The target is a DUF1653 domain-containing protein from Burkholderiales.

Target sequence: MMASRSPEDAMQPTPARRYRHYKGGEYEWLCEATYEPDPTVRMTVYRAAANGTVWVRPSAMFHEMVEVDGRQVPRFAPID

Starting antibody Fv, with the heavy chain (HC) and light chain (LC) each numbered sequentially: VH: QVQLTESGPGLVAPSQSLSITCTVSGFSLTKYGVHWVRQPPGKGLEWLVVILFFGVKAYNSALKSRLSISKDNSKSQVFLKMNSLQTDDTAMYYCARSGHRLYWGQGTTLTVSS VL: DIELTQSPATLSVTPGDSVSLSCRASQSIDNFLHWYQQKSHESPRLLIKYASTLESGIPSRFSGSGSGTDFTLSINSVETEDFGMYFCQQIYDSKLTFGGGTKLEIK

The predicted pose of the binder on its target:
Amino acid sequence: MMASRSPEDAMQPTPARRYRHYKGGEYEWLCEATYEPDPTVRMTVYRAAANGTVWVRPSAMFHEMVEVDGRQVPRFAPID
Amino acid sequence: QVQLTESGPGLVAPSQSLSITCTVSGFSLTKYGVHWVRQPPGKGLEWLVVILFFGVKAYNSALKSRLSISKDNSKSQVFLKMNSLQTDDTAMYYCARSGHRLYWGQGTTLTVSS
Amino acid sequence: DIELTQSPATLSVTPGDSVSLSCRASQSIDNFLHWYQQKSHESPRLLIKYASTLESGIPSRFSGSGSGTDFTLSINSVETEDFGMYFCQQIYDSKLTFGGGTKLEIK
């Protein structure tokens, strides 16, 4: 039996469609997917504006705050 | 074969800290997370904490201030610490591998008694 | 956190009776609901995955149904080996939760 998530959750909700990484670079949020080995983990799929390369990482990492020079900033900040 | 084995102190005095080690085999901690779940005698299952394969942790909100979790991927070990133990922390403690279903260890009993 | 509420707390039945156990989630969890049996002094035994998929080795008298927030475990013609505790568990997100359990006991 296959796990079955609502298709609407894959397109739901992100603050923005475009993001800036804290080290620079712009990215387009594409979708959220389920990590097959452990379906409790969601993955964010995104495209680099500079070269069109498509990447994936856990959604928790995509949305986390990172420390830069003693300050907490988003790893990916919304820019639309 | 997926195996998880809990190793802990058995008996601890109130106000002390619990440390339990989960040693795993048959899978990599870089691919799967590990949960801790406890069960007091005659009672239900209580989820405590998870460390996910990429290192992010999540906690039972009621217990978060007393819990910590860490792992050593190369040693295939996950470590649970719980502070300020009281007698109602007496329970069977399990570690379990994440996935489509949990794969449970056999559990280790903790008794908190003076 | 996703809460799971099981009812009833206890079912007293005679072997041969058919029973249904309820698990209700505080929010939709799609089909991400597992059912466990637990006997005294044993680890939980997985019965049903994803609301309705019978785990290998589990007797066909067990079945599961539901999606979203309302889930049911059914046992057709209870056998003496079925007495014990039954728990539901959501696997919808990484913060797992369990229902409080239903005790199935002999009348």

All structures and binding effects described here were computed, not measured.

## Variant 1

HC K31I + HC H100E + LC I91F left predicted binding about the same, so the starting design remained the reference. HC I31 gained packing on target P37 and a backbone hydrogen bond to Y35, while LC F91 settled against target T40. However, HC E100 lost the histidine's hydrogen bonds to target E36. Gains and losses may have cancelled.

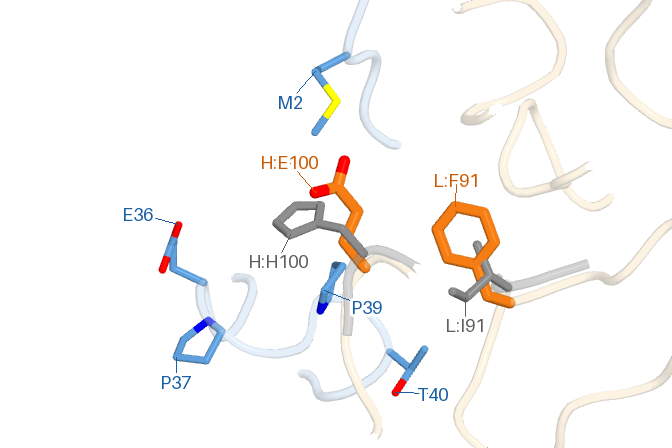
HC H100E and LC I91F near target E36, P39 and T40, with old side chains gray, new ones orange and target residues blue. Each close-up shows one of several predicted models, with close polar atoms joined by dashes; a bond that most other predictions lack is treated as absent in the text.

## Variant 2

With LC D30G + LC T53V, predicted binding was weaker. Glycine removed a like charge near target D9, but also gave up packing on target R5 and S6 and a hydrogen bond to the S6 backbone. LC position 53 made no steady contact either way, making the aspartate's loss the likelier cause.

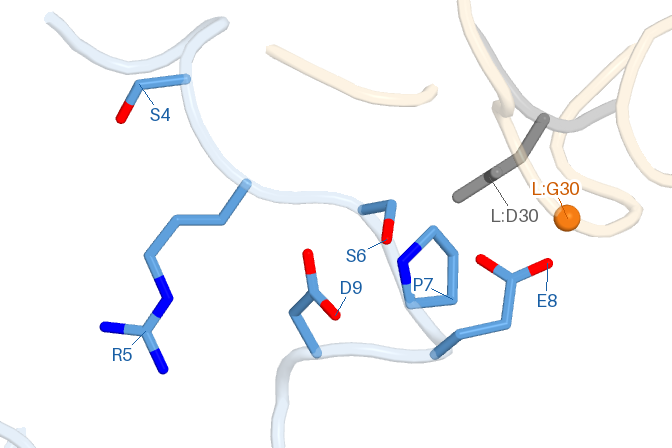
LC D30G beside target residues S4 to D9.

## Variant 3

HC A58Y + LC D93N scored above the reference and replaced it. Where alanine had made no steady contact, the longer HC Y58 hydrogen-bonded to target S6 and packed against P7 and E8. LC N93 also met target P7. These additions apparently outweighed contacts lost by LC D30 and N31.

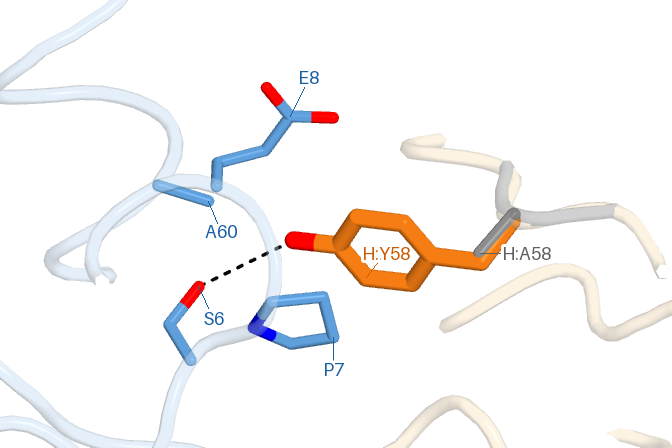
HC A58Y near target S6, P7 and E8, with the old binder laid onto the new pose.

## Variant 4

HC Y58I + LC Y50V was predicted to impair binding severely. Isoleucine, shorter and lacking a hydroxyl, kept none of the tyrosine's contacts with target S6, P7 and E8, and the pose shifted. LC V50 found target A3, apparently too little to compensate.

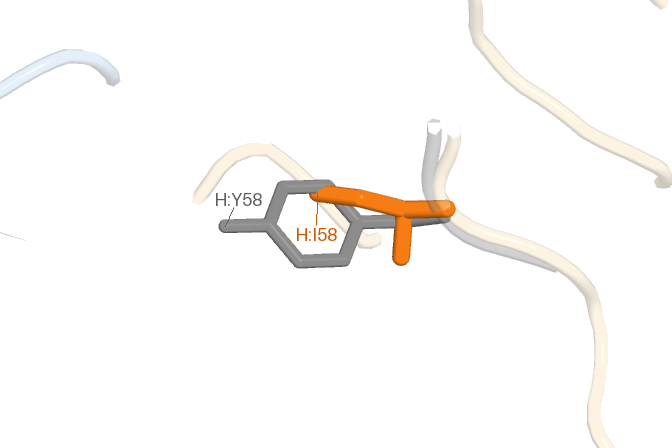
HC Y58I, with the old binder laid onto the new pose and no target residue close enough to draw.

## Variant 5

The predicted effect of HC F53I + HC G99Y was strongly negative. HC I53 kept target Y35 and added M43 and P58, and HC Y99 packed on target P37, but HC F54 lost target V41. The added contacts did not explain the drop; a tyrosine may fit poorly where glycine skimmed target P37 to P39.

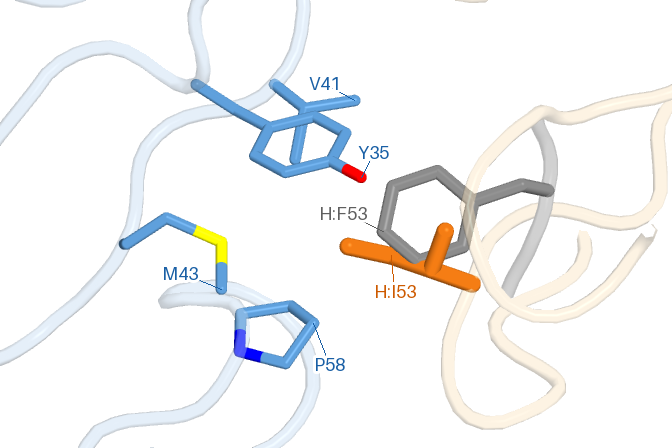
HC F53I among target Y35, V41, M43 and P58.

## Variant 6

HC Y32R + HC G99L + LC K95P was expected to be a far weaker binder. The complex could not be modelled reliably, so no single cause emerged. The substitutions removed a ring from target P37, added bulk beside P37 to P39, and put a rigid proline where lysine had met target P7.

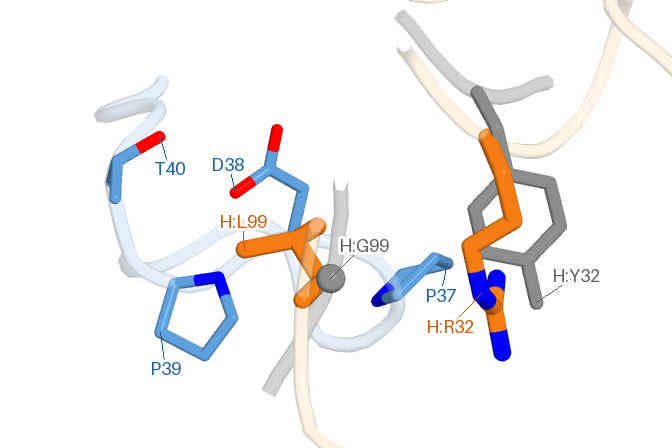
HC G99L and HC Y32R near target P37 to T40, with the variant laid onto the earlier pose.

## Variant 7

HC F53L + HC H100L scored below the reference. Both leucines kept the earlier packing, on target Y35 and P39 respectively, but the pose moved. Leucine's nonpolar side chain could not reproduce the histidine's hydrogen bonds to target E36, a plausible source of the decline.

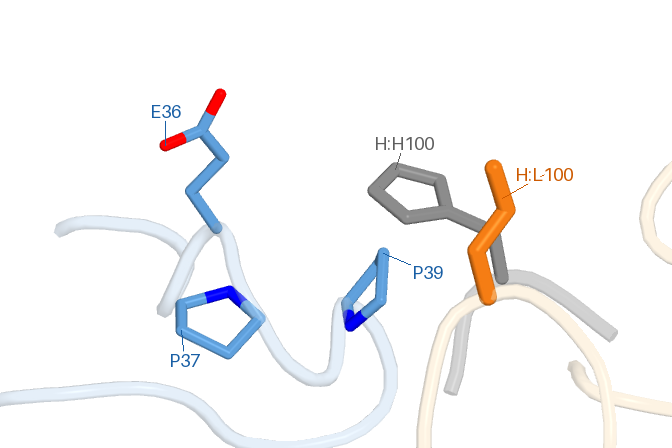
HC H100L beside target E36, P37 and P39.

## Variant 8

For HC K31I + LC I91F, predicted binding was stronger, and this became the reference. HC I31 preserved the contacts lysine now made with target Y35 and P37, while the larger LC F91 turned glancing contact into packing on target P39 and T40. The same pair had brought no gain alongside HC H100E, hinting that the histidine mattered, although the background also differed.

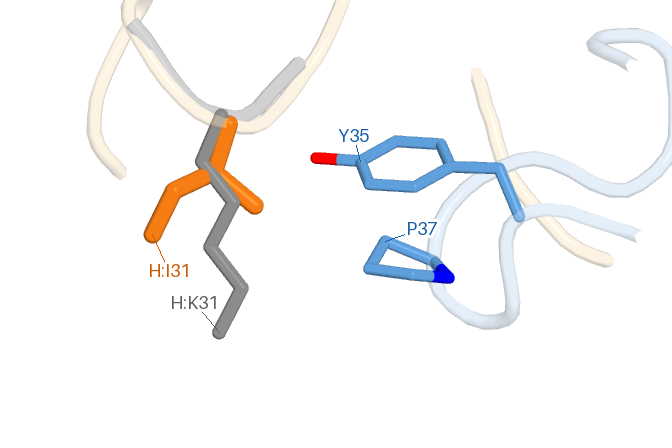
HC K31I beside target Y35 and P37.

## Variant 9

HC L52I + HC F53L had a roughly neutral predicted effect and was not kept. HC I52 still packed on target V41, and HC L53 held target Y35 while reaching P58, though HC F54 lost target V41. This tolerance suggested that HC H100L had been the costlier part of variant 7.

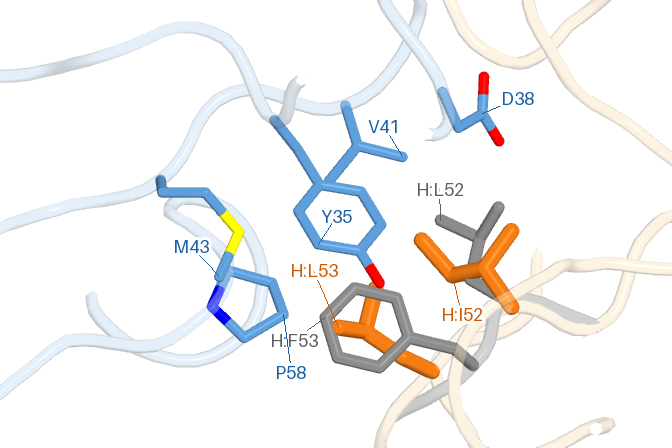
HC F53L and HC L52I near target Y35, V41 and P58, with the old binder laid onto the new pose.

## Variant 10

Predicted binding was far weaker with HC S98H + HC H100F, and no dependable pose emerged. The original serine and histidine had hydrogen-bonded to target D38 and E36, respectively. Bulkier replacements, one of them nonpolar, probably disrupted the fit to this acidic stretch.

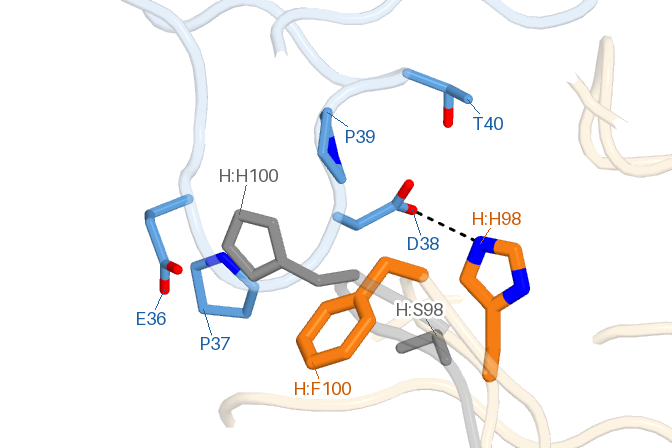
HC H100F and HC S98H beside target E36 to T40.

## Variant 11

HC F53L + LC F91M scored level with the reference, which stayed. HC L53 again packed on target Y35 and P58. LC M91 only grazed target R5 and T40, so the phenylalanine's packing on target P39 and T40 seemed dispensable in this combination.

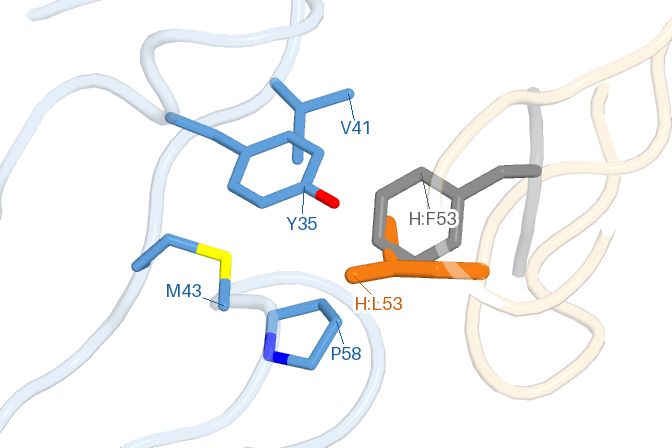
HC F53L among target Y35, V41, M43 and P58.

## Variant 12

HC V56K + LC Y92R + LC S94A was predicted to improve binding and became the reference. The contacts offered little explanation. HC position 56 had no steady partner before or after, LC R92 lost the tyrosine's hold on target R5, and LC A94 lost hydrogen bonds to target T40. HC F53 did gain target P58, and the added positive charge may have suited the acidic site.

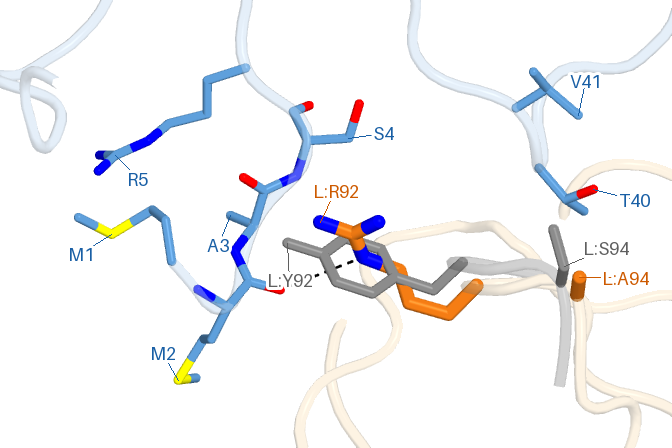
LC Y92R and LC S94A near target S4, R5 and T40.

## Variant 13

HC F53I + LC A94Y scored far below the reference. HC I53 kept target Y35 but lost P58, and LC Y94 merely brushed target T40 despite its size. HC F54 also lost target V41 and A60, and LC F91 lost target T40, suggesting a broadly poorer fit.

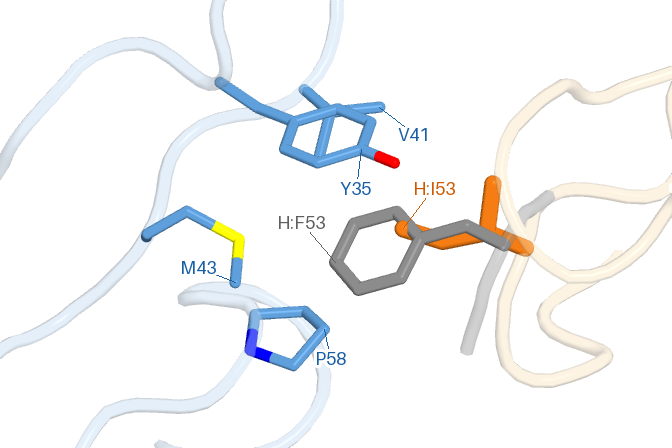
HC F53I near target Y35, V41, M43 and P58.

## Variant 14

HC F53I + HC G99V + LC N93T had a strongly negative predicted effect, leaving no trustworthy pose. LC N93 had only grazed target T40. Valine may have crowded the glycine's place beside target P37 to P39, but HC F53I, already part of two steep declines, was equally suspect.

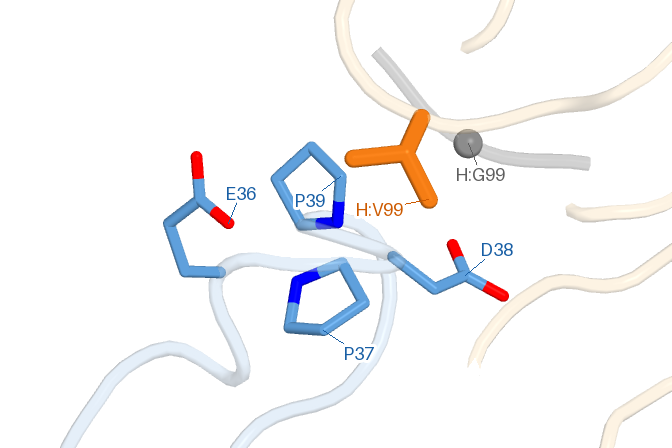
HC G99V beside target E36 to P39.

## Variant 15

With HC F54L + LC F32I, the design was expected to be a much weaker binder and could not be placed confidently. HC F54 had spanned target V41, P58, A60 and M61, whereas LC F32 had no steady contact. Leucine may have been too small to cover that hydrophobic patch.

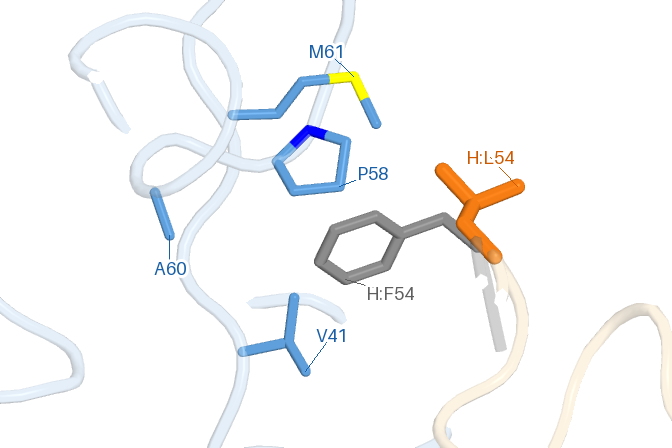
HC F54L among target V41, P58, A60 and M61.

## Variant 16

HC I31F + HC L52D + LC S28V was predicted to impair binding sharply. HC F31 kept the backbone hydrogen bond to target Y35 but lost P37. HC D52 traded packing on target V41 for a negative charge near D38, probably causing repulsion. LC position 28 stayed clear of the target.

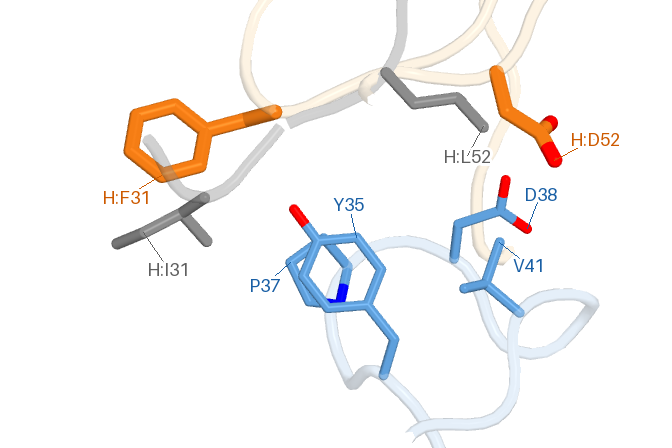
HC I31F and HC L52D near target Y35, P37, D38 and V41.

## Variant 17

LC S28Q + LC D30S made no clear difference to predicted binding and was not kept. Neither new residue made steady contact. Unlike in variant 2, LC D30 had only brushed target S4, so there was apparently little to lose.

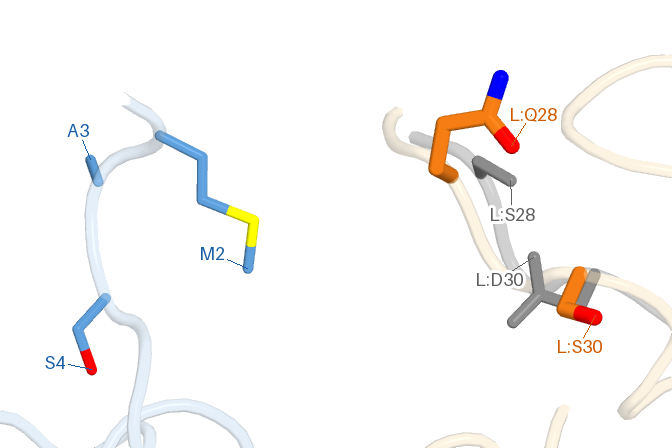
LC D30S and LC S28Q near target M2, A3 and S4.

## What the target wants

Variant 12 was the best overall, with predicted binding far stronger than the start. It carried HC K31I + HC V56K + HC A58Y + LC I91F + LC Y92R + LC D93N + LC S94A.

Final sequence: VH: QVQLTESGPGLVAPSQSLSITCTVSGFSLTIYGVHWVRQPPGKGLEWLVVILFFGKKYYNSALKSRLSISKDNSKSQVFLKMNSLQTDDTAMYYCARSGHRLYWGQGTTLTVSS VL: DIELTQSPATLSVTPGDSVSLSCRASQSIDNFLHWYQQKSHESPRLLIKYASTLESGIPSRFSGSGSGTDFTLSINSVETEDFGMYFCQQFRNAKLTFGGGTKLEIK

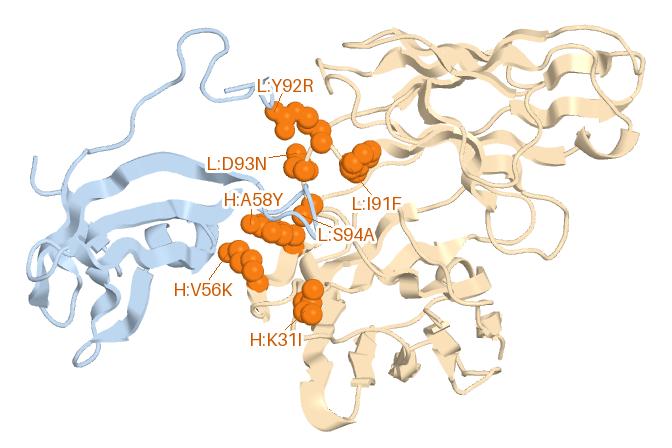
The final complex, with the target pale blue, the binder pale orange and side chains differing from the start as orange spheres.

The predictions favor an HC-led grip on the target's Y35 to V41 loop and the neighboring patch of P58, A60 and M61. On the nonpolar side, they favor HC I31 and Y32 against target P37, leucine or isoleucine at HC 52 against V41, phenylalanine or leucine at HC 53 against Y35 and P58, and a broad ring at HC 54 across the patch. On the polar side, they favor HC S98 and H100 as hydrogen-bond partners for target D38 and E36.

LC F91 packed on target T40, though methionine was tolerated. Contacts with the target's N-terminal stretch, including those of HC Y58, did not persist as steady features of the final model.

Because substitutions always came in groups, the cautions are inferences. The predictions argue against replacing HC G99 with anything bulkier, using isoleucine at HC 53, shrinking HC F54, placing negative charge near target D38, and giving up the hydrogen bonds to target E36 and D38.